# Editing a minibinder against a clostridial DUF402 protein

The target was a DUF402 domain-containing protein from Clostridia, or possibly one domain of it, and the binder was a helical miniprotein of 68 residues.

Target sequence: MRKKYTDETYLRGVSKYDVTTKKLKGQDTYIVIKKIQEIDEPFIRNVTLIDNGYYIVEYTPLDRLYNARAFIDNELKTISYYFDISLGNGLENGRPYYDDLFLDIVYGADTNNNIKVLDEDELLDALEKGIITKKEFELAHSVCAELAKEIMENRNAFVNMNKKEIISHI

Starting binder: NPEEQVVRDAKEYLKRILEPYEEELGGPAGELYRQVEQATTRKELIRLFQDIINALAEQAALRARAAQ

Here is the predicted structure of the unmutated complex.
């Protein structure tokens, strides 16, 4: 299933979390703020990404071909970003979603602030099996490359966003 | 052969990503282009895409610093 709703957590062991969905003023962009109240054990990938009292903020711009996720600690410091390349984003019954195109970027403390591309093998498998078209395959790579440049040129709106302020006003 | 076609398609596209940067990046871009041309496996193409992203990211960071 490629459609992913950003108000859901796909993490094992999360027993309690709060969700707030907002539309950013003046733009077709949705923010979903998830506060993790209880998780069985800390979620660790080189660093602690999720523990009790941590936040996950989803950023879903309806006019872009990616969804972005920030892992934020209990002091409201951003730890890392996860970008999902998408074929398009939407809203269904008030729920933001993205159409996952397999390819992902990780950027943050867990990658030493380097751009790390994930799941290229899944994208190649999808092309080989005819699940995606040649144009969709090319689009995924083009978006990924442009997004990497955008991040490193300090031009990405979500990376530059004051997430502490967004979270403080829920 | 679907596997061979996927590799061929991926090589063609990775070269297109590199084309606008060959002159700006110099030796690193040229070396990556040669490696893409010579690639024959999915594993090589996966590694090469990360290498291309690393080169683009490094160039982007340098341009951002120079503009300060």

Nothing here was made or tested in a laboratory, so all structures and binding effects are predictions.

## The site

Below, residues numbered above 100 belong to the target and all others to the binder. The site comprised a stretch of the target from I115 to V117, an acidic helical segment from E120 to E128, and a helical face from K134 to E153.

Binder helix 1 lay along the target's L127, K134, F137, E138 and H141. From helix 3, F49 and I53 packed against the target's V117 and C144, while Q50 hydrogen-bonded to the backbone of I115 and V117. Salt bridges lay around this center.

Each mutant was built on the current lead, initially the starting binder, and compared with it.

## D9Q and I46L

Following D9Q and I46L, the modelled complex was much less stable, and the starting binder remained the lead. In helix 1, D9 had formed a salt bridge with the target's K134, which neutral glutamine only grazed. In helix 3, leucine kept the contacts of I46 with E120 and D121 but lost L124. Either change could have mattered.

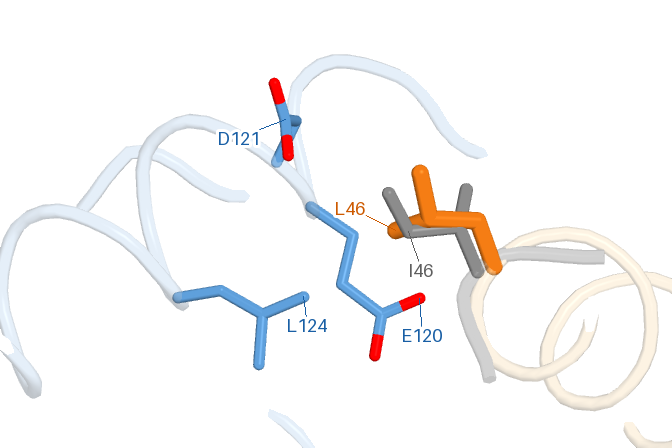
I46L beside the target's E120, D121 and L124, with the old side chain in gray, the new one in orange and target residues in blue. Dashes in these pictures mark polar contacts in a single prediction; the text counts only contacts that most of the models share.

## E12Q, Q50L, A60L and A64N

The model indicated that these edits greatly weakened the interface. The mutant had no reliable placement on the target, so only the old contacts offered clues. E12 had paired with K134, and the two alanines had sat against the region around E153. Q50 had hydrogen-bonded to the target's backbone, which a leucine side chain cannot do.

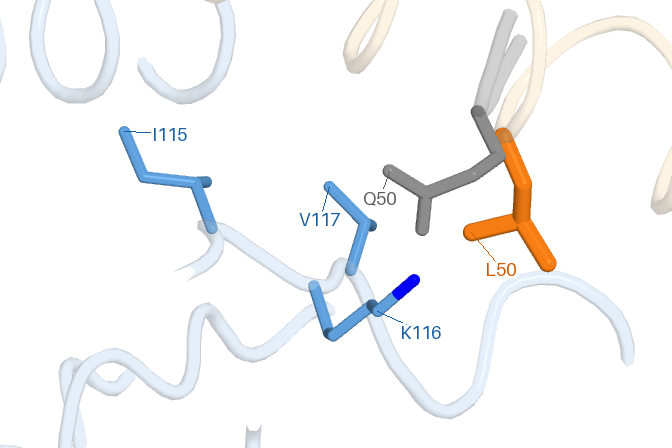
Q50L with the target's I115, K116 and V117.

## I46A, F49L, L56F and R63L

After these helix 3 edits, predicted affinity was far lower, and the bound arrangement was uncertain. I46 had covered the target's L124, and F49 had rested on V117, H141 and C144, so shrinking both may have hollowed out the interface. The mutant also enlarged the lightly engaged L56 and removed the charge that paired R63 with E153.

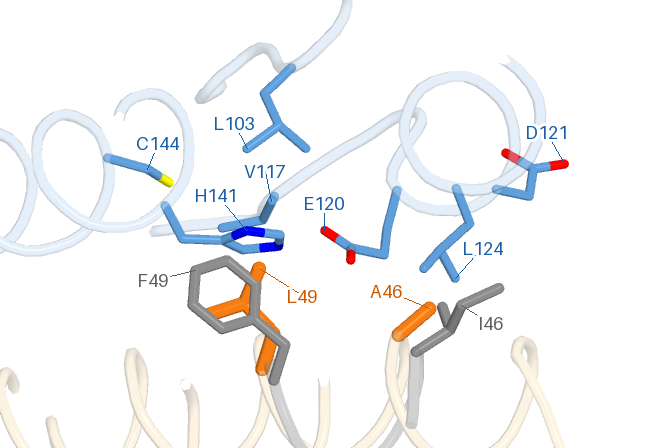
F49L and I46A among target residues including V117, L124, H141 and C144.

## Y13V and R42K

With Y13V and R42K, predicted binding went up, and this mutant became the current lead. Valine in helix 1 still packed on the target's E138 and H141, though the hydrogen bond from Y13 to the E138 backbone was gone. Lysine in helix 3 kept the L124 contact and E128 salt bridge but lost the bridge to D125.

Nearby, D9 gained contact with L127 and F49 with E120. A smaller residue at 13 may have let the helices settle better, but neither edit was tried alone.

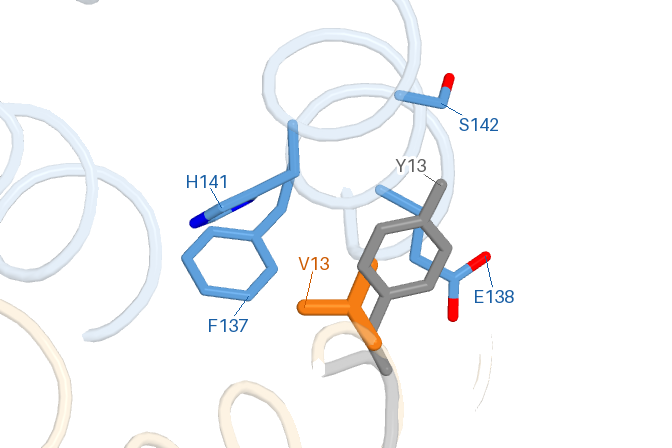
Y13V with the target's F137, E138, H141 and S142.

## V6I, K42Y, I46K and L56D

Following these edits, the computed complex was far less stable, with no dependable binding geometry. V6, K42 and I46 had all touched the target's L124, so that patch was altered from several sides. Tyrosine could not replace the salt bridge from K42 to E128, and positions 46 and 56 exchanged hydrophobic side chains for charges that would be costly to bury.

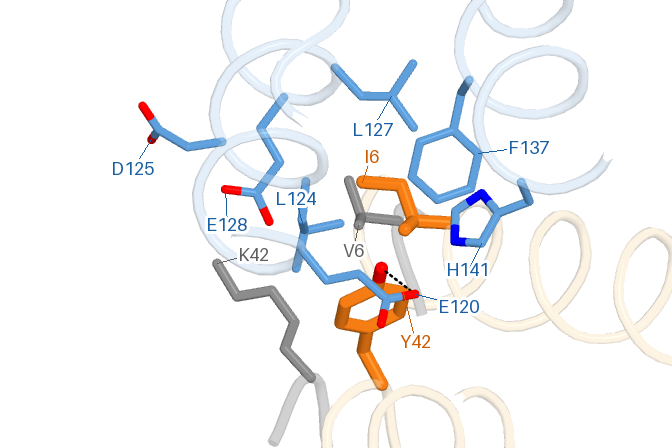
K42Y and V6I near target residues including L124, D125, L127 and E128.

## L14F and A57G

In the model, L14F and A57G left the interface about as strong as before, and neither was kept. Phenylalanine in helix 1 packed on the target's H141, which leucine had only brushed. Glycine in helix 3 gave up most of the contact between A57 and M152. A gain and a loss may have cancelled, or both may have been small.

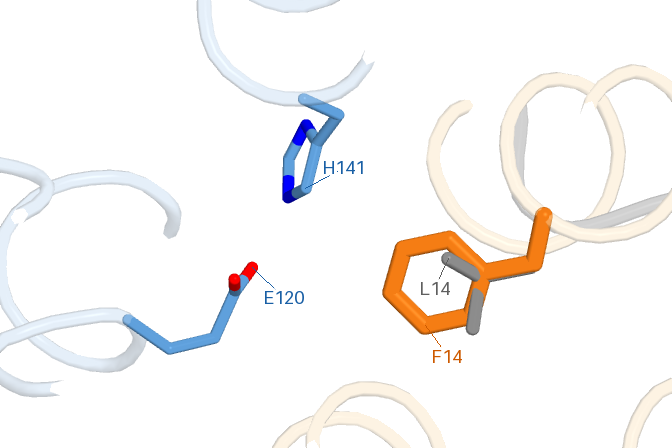
L14F with the target's E120 and H141.

## D9F and I46V

After D9F and I46V, expected affinity was about the same, so the lead stood. Phenylalanine at 9 packed on the target's K134 and F137, while valine at 46 no longer reached L124. Both D9 and E12 lost their salt bridges to K134, suggesting that these pairs were dispensable, at least with new packing to compensate.

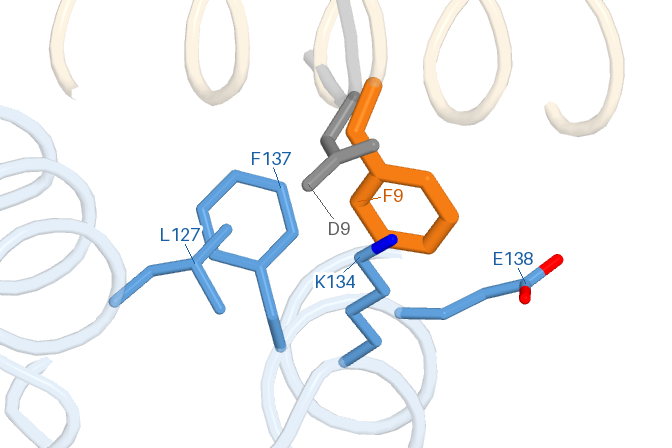
D9F with the target's L127, K134, F137 and E138.

## R16G, F49L, Q50A and A57L

Predicted binding dropped sharply with these edits, and the model could not settle on a position for the binder. R16G removed the side chain that paired with the target's E138 and put flexible glycine into helix 1. In helix 3, F49L removed the central ring, Q50A removed the amide facing the target's backbone, and A57L added bulk beside M152.

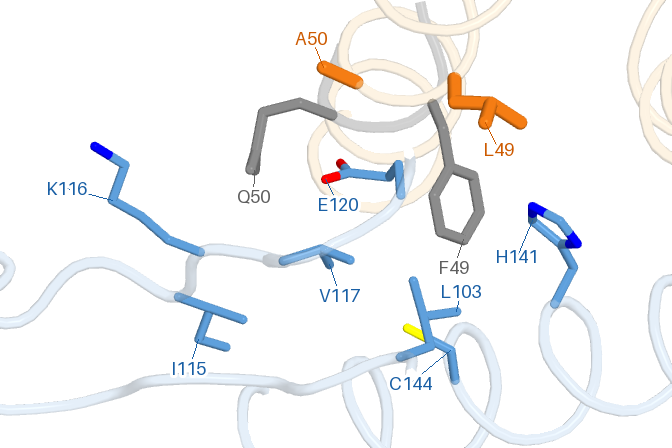
F49L and Q50A with target residues including I115, V117, H141 and C144.

## Y21F and F49I

Following Y21F and F49I, the predicted complex was much less stable. Y21 in helix 1 had packed on and hydrogen-bonded to the target's K149, and without the hydroxyl the ring made no lasting contact. Isoleucine at 49 still touched E120 and H141 but fell short of V117 and C144. Both the polar link and the longer reach were plausibly useful.

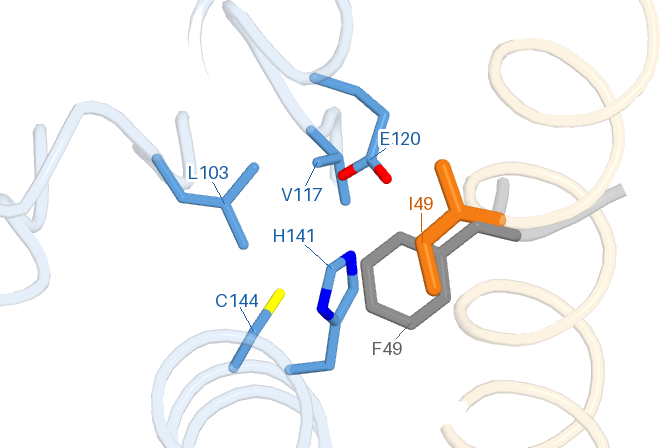
F49I with the target's L103, V117, E120, H141 and C144.

## D9Q, Y21W, I46L and A64E

The model found the interface weaker with these edits. Q9 touched the target's L127 but lost K134, and W21 packed on A145 in place of K149. Glutamate at 64 only skimmed the like-charged E153, where alanine had packed. This time L46 retained L124, so loss of that contact could not explain both mutants containing D9Q and I46L.

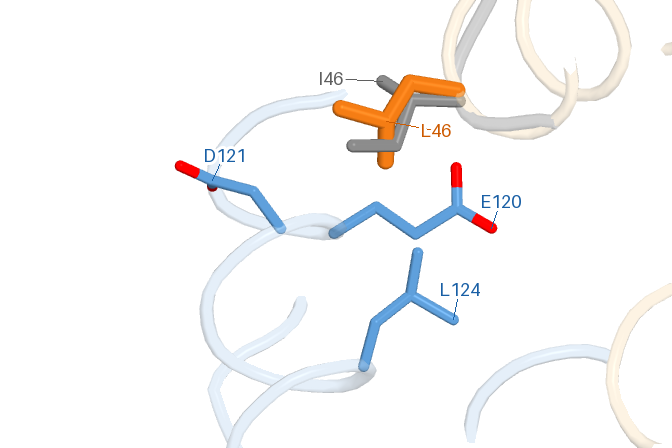
I46L with the target's E120, D121 and L124.

## V6W and E12K

After V6W and E12K, computed affinity was far lower. Tryptophan in helix 1 touched the target's L127 and E128 but lost L124 despite its size. Lysine at 12 replaced the partner of K134 with a like charge and made no persistent contact. Excess bulk and charge reversal were both possible causes.

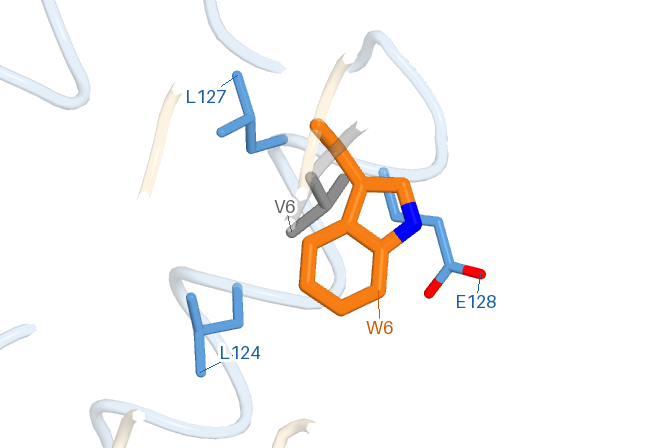
V6W with the target's L124, L127 and E128.

## E3H, A10I, E12M and Q50F

With these edits, modelled binding fell steeply. H3 removed a like charge near the target's E128, and I10 added L124 to the F137 contact of alanine, both seemingly helpful changes. However, M12 lost the K134 salt bridge, and F50 lost the backbone hydrogen bonds and scarcely reached V117. Neighboring F49 also left V117, suggesting that the center had loosened.

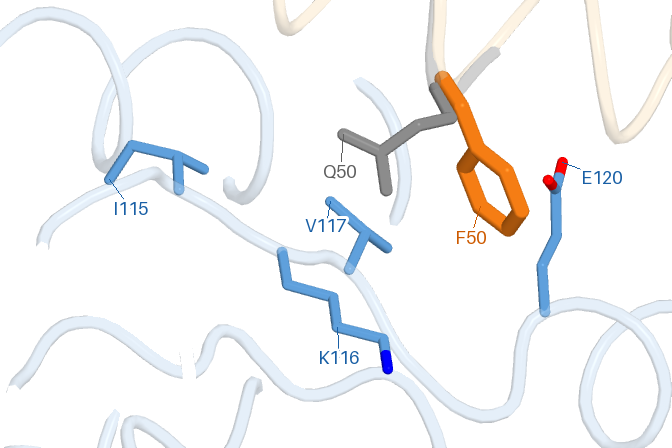
Q50F with the target's I115, K116, V117 and E120.

## D9E and A60V

Following D9E and A60V, the modelled complex was about equally stable, and the lead was retained. Glutamate preserved the salt bridge to the target's K134 while losing L127. Valine, late in helix 3, kept M152 and E153 while losing K149. These modest increases in size appeared to be tolerated together.

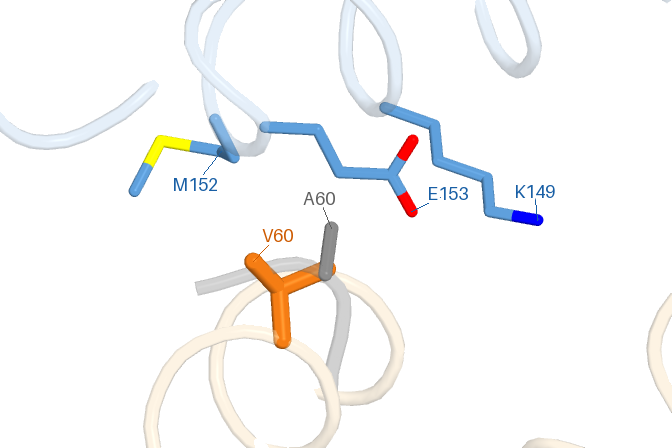
A60V with the target's K149, M152 and E153.

## V13R, L45N, I46K and A57T

The model predicted a much weaker interface with these edits, although it showed new contacts. R13 added a hydrogen bond to the target's S142, K46 formed a salt bridge with D121, and T57 reached I115 and A148. N45, like leucine, hardly touched E120. But K46 lost its packing on E120 and L124, and the new polar pairs may not have repaid the cost of taking charged groups out of water.

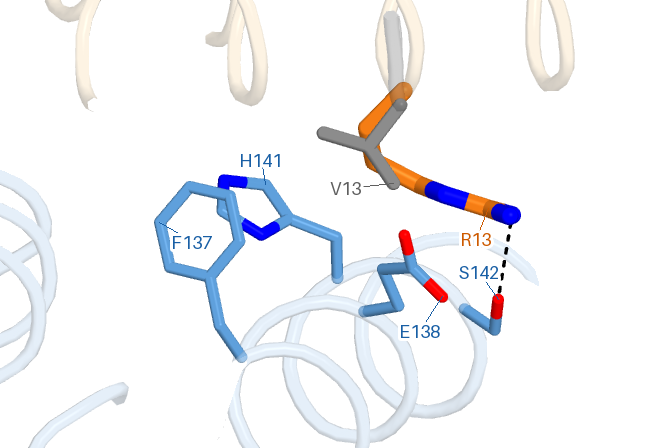
V13R with the target's F137, E138, H141 and S142.

## A10N and F49M

After A10N and F49M, predicted affinity was much lower, and no trustworthy bound structure emerged. A10 had packed on the target's F137, an unpromising neighbor for a polar amide. Methionine at 49, like leucine and isoleucine before it, lacked the broad, rigid face that phenylalanine had presented to V117, H141 and C144.

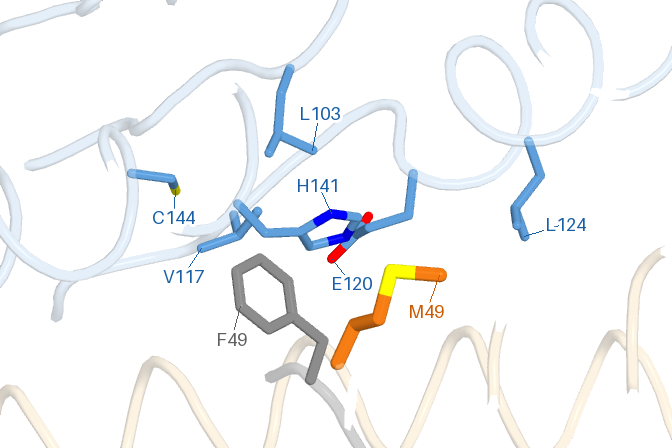
F49M among target residues including V117, H141 and C144.

## P2G, R16Q, Q50T and A64L

Expected binding went down with these edits. The outer positions changed little: G2 still only grazed the target's E128, and L64 still packed on E153. Q16 lost the E138 salt bridge, while T50 was polar but apparently too short to reach the target's backbone. I53 also lost I115 and A148.

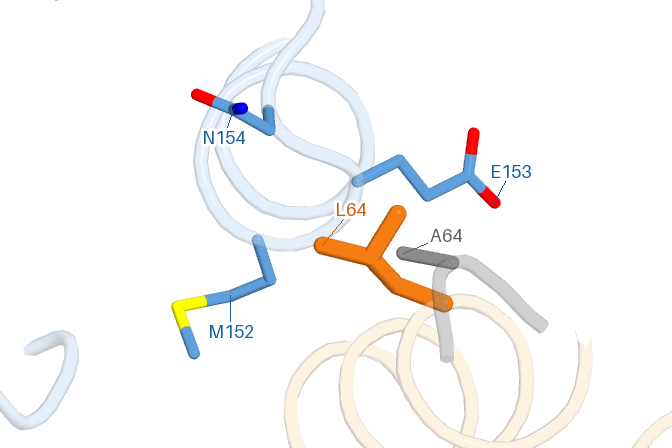
A64L with the target's M152, E153 and N154.

## V6T, L14F, E19I and F49W

Following these edits, the predicted complex was more stable, and the mutant became the current lead. Tryptophan at 49 kept the target's V117, H141 and C144 and exchanged E120 for A145. F14 packed on both F137 and H141, while V13 left H141 and gained K134 and F137. T6 kept L127 and E128 but lost L124, and position 19 had no stable contact before or after.

The larger rings may have filled the space around H141 more fully. No edit was isolated, however, and L14F had earlier brought no net gain alongside A57G.

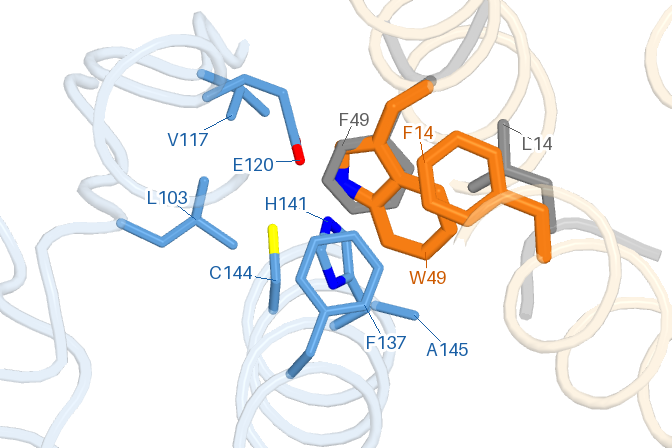
F49W and L14F among target residues including V117, F137, H141, C144 and A145.

## P2V and L56Y

According to the model, P2V and L56Y weakened the interface. Valine at the start of helix 1 gained packing on the target's E128. In the lead, L56 packed on A145 and K149, but tyrosine kept only A145. Y21 lost its packing on both, suggesting that the new ring crowded it.

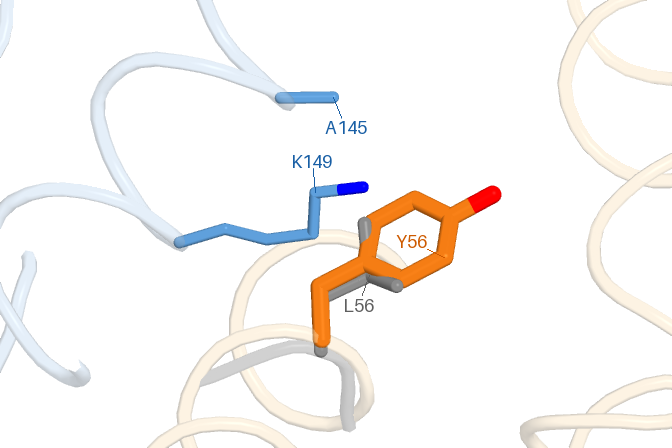
L56Y with the target's A145 and K149.

## E3Q, R16S, L56Y and R63P

After these edits, computed affinity was lower. Q3 gained packing on the target's E128, and S16 replaced a salt bridge to E138 with a hydrogen bond. Proline at 63 lost the E153 salt bridge and may have disturbed helix 3. Y56 kept only K149, and Y21 was again disrupted, losing K149 and its hydrogen bond to E146.

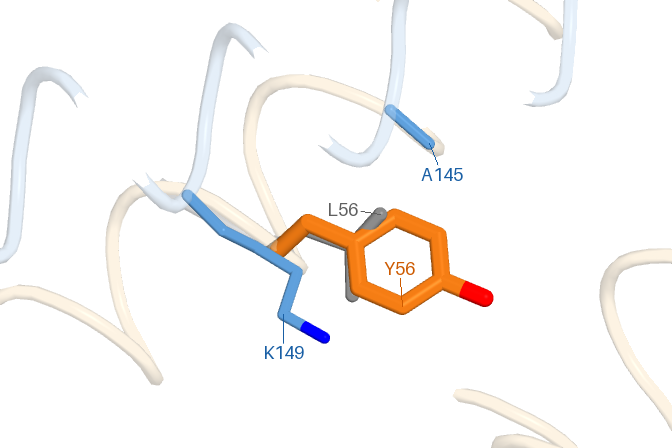
L56Y beside the target's A145 and K149.

## The final design

The best design carried Y13V and R42K together with V6T, L14F, E19I and F49W. It was predicted to bind far better than the starting binder, with a confidently modelled interface.

Final binder: NPEEQTVRDAKEVFKRILIPYEEELGGPAGELYRQVEQATTKKELIRLWQDIINALAEQAALRARAAQ

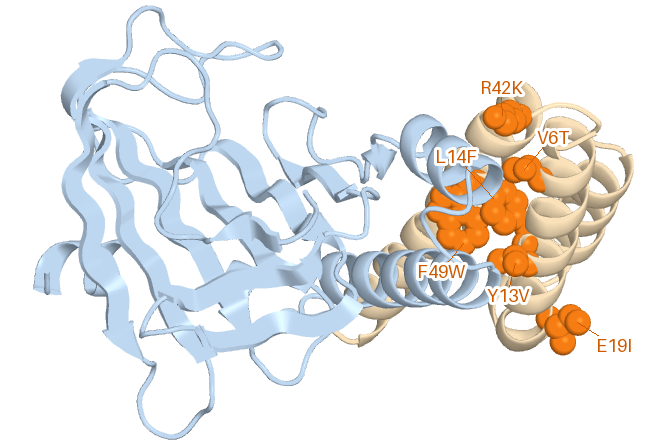
The final complex, with the target in pale blue, the binder in pale orange and side chains that differ from the start as orange spheres.

## What this target wants from a binder

Because edits always came in groups, preferences at single positions remain inferences. The predictions favored a hydrophobic center: a large aromatic at binder position 49 against the target's V117, H141, C144 and A145, flanked by I46 and I53. On helix 1, they favored compact A10 and V13, with F14 against F137 and H141. Glutamine at 50 supplied backbone hydrogen bonds, and every mutant that replaced it fared worse.

Around that center, the favored design placed Y21 against the target's E146 and K149, leucine at 56, and small residues at 60 and 64. Its charges complemented the target's: D9 and E12 with K134, R16 with E138, E24 with K149, K42 with E128, and R63 with E153. Position 9 also tolerated glutamate or phenylalanine.

The predictions argued against non-aromatic side chains at 49, lysine at 46, aromatics at 56, and removal of R16 or Y21. Added polar contacts did not ensure better predicted binding when hydrophobic packing was given up along the way.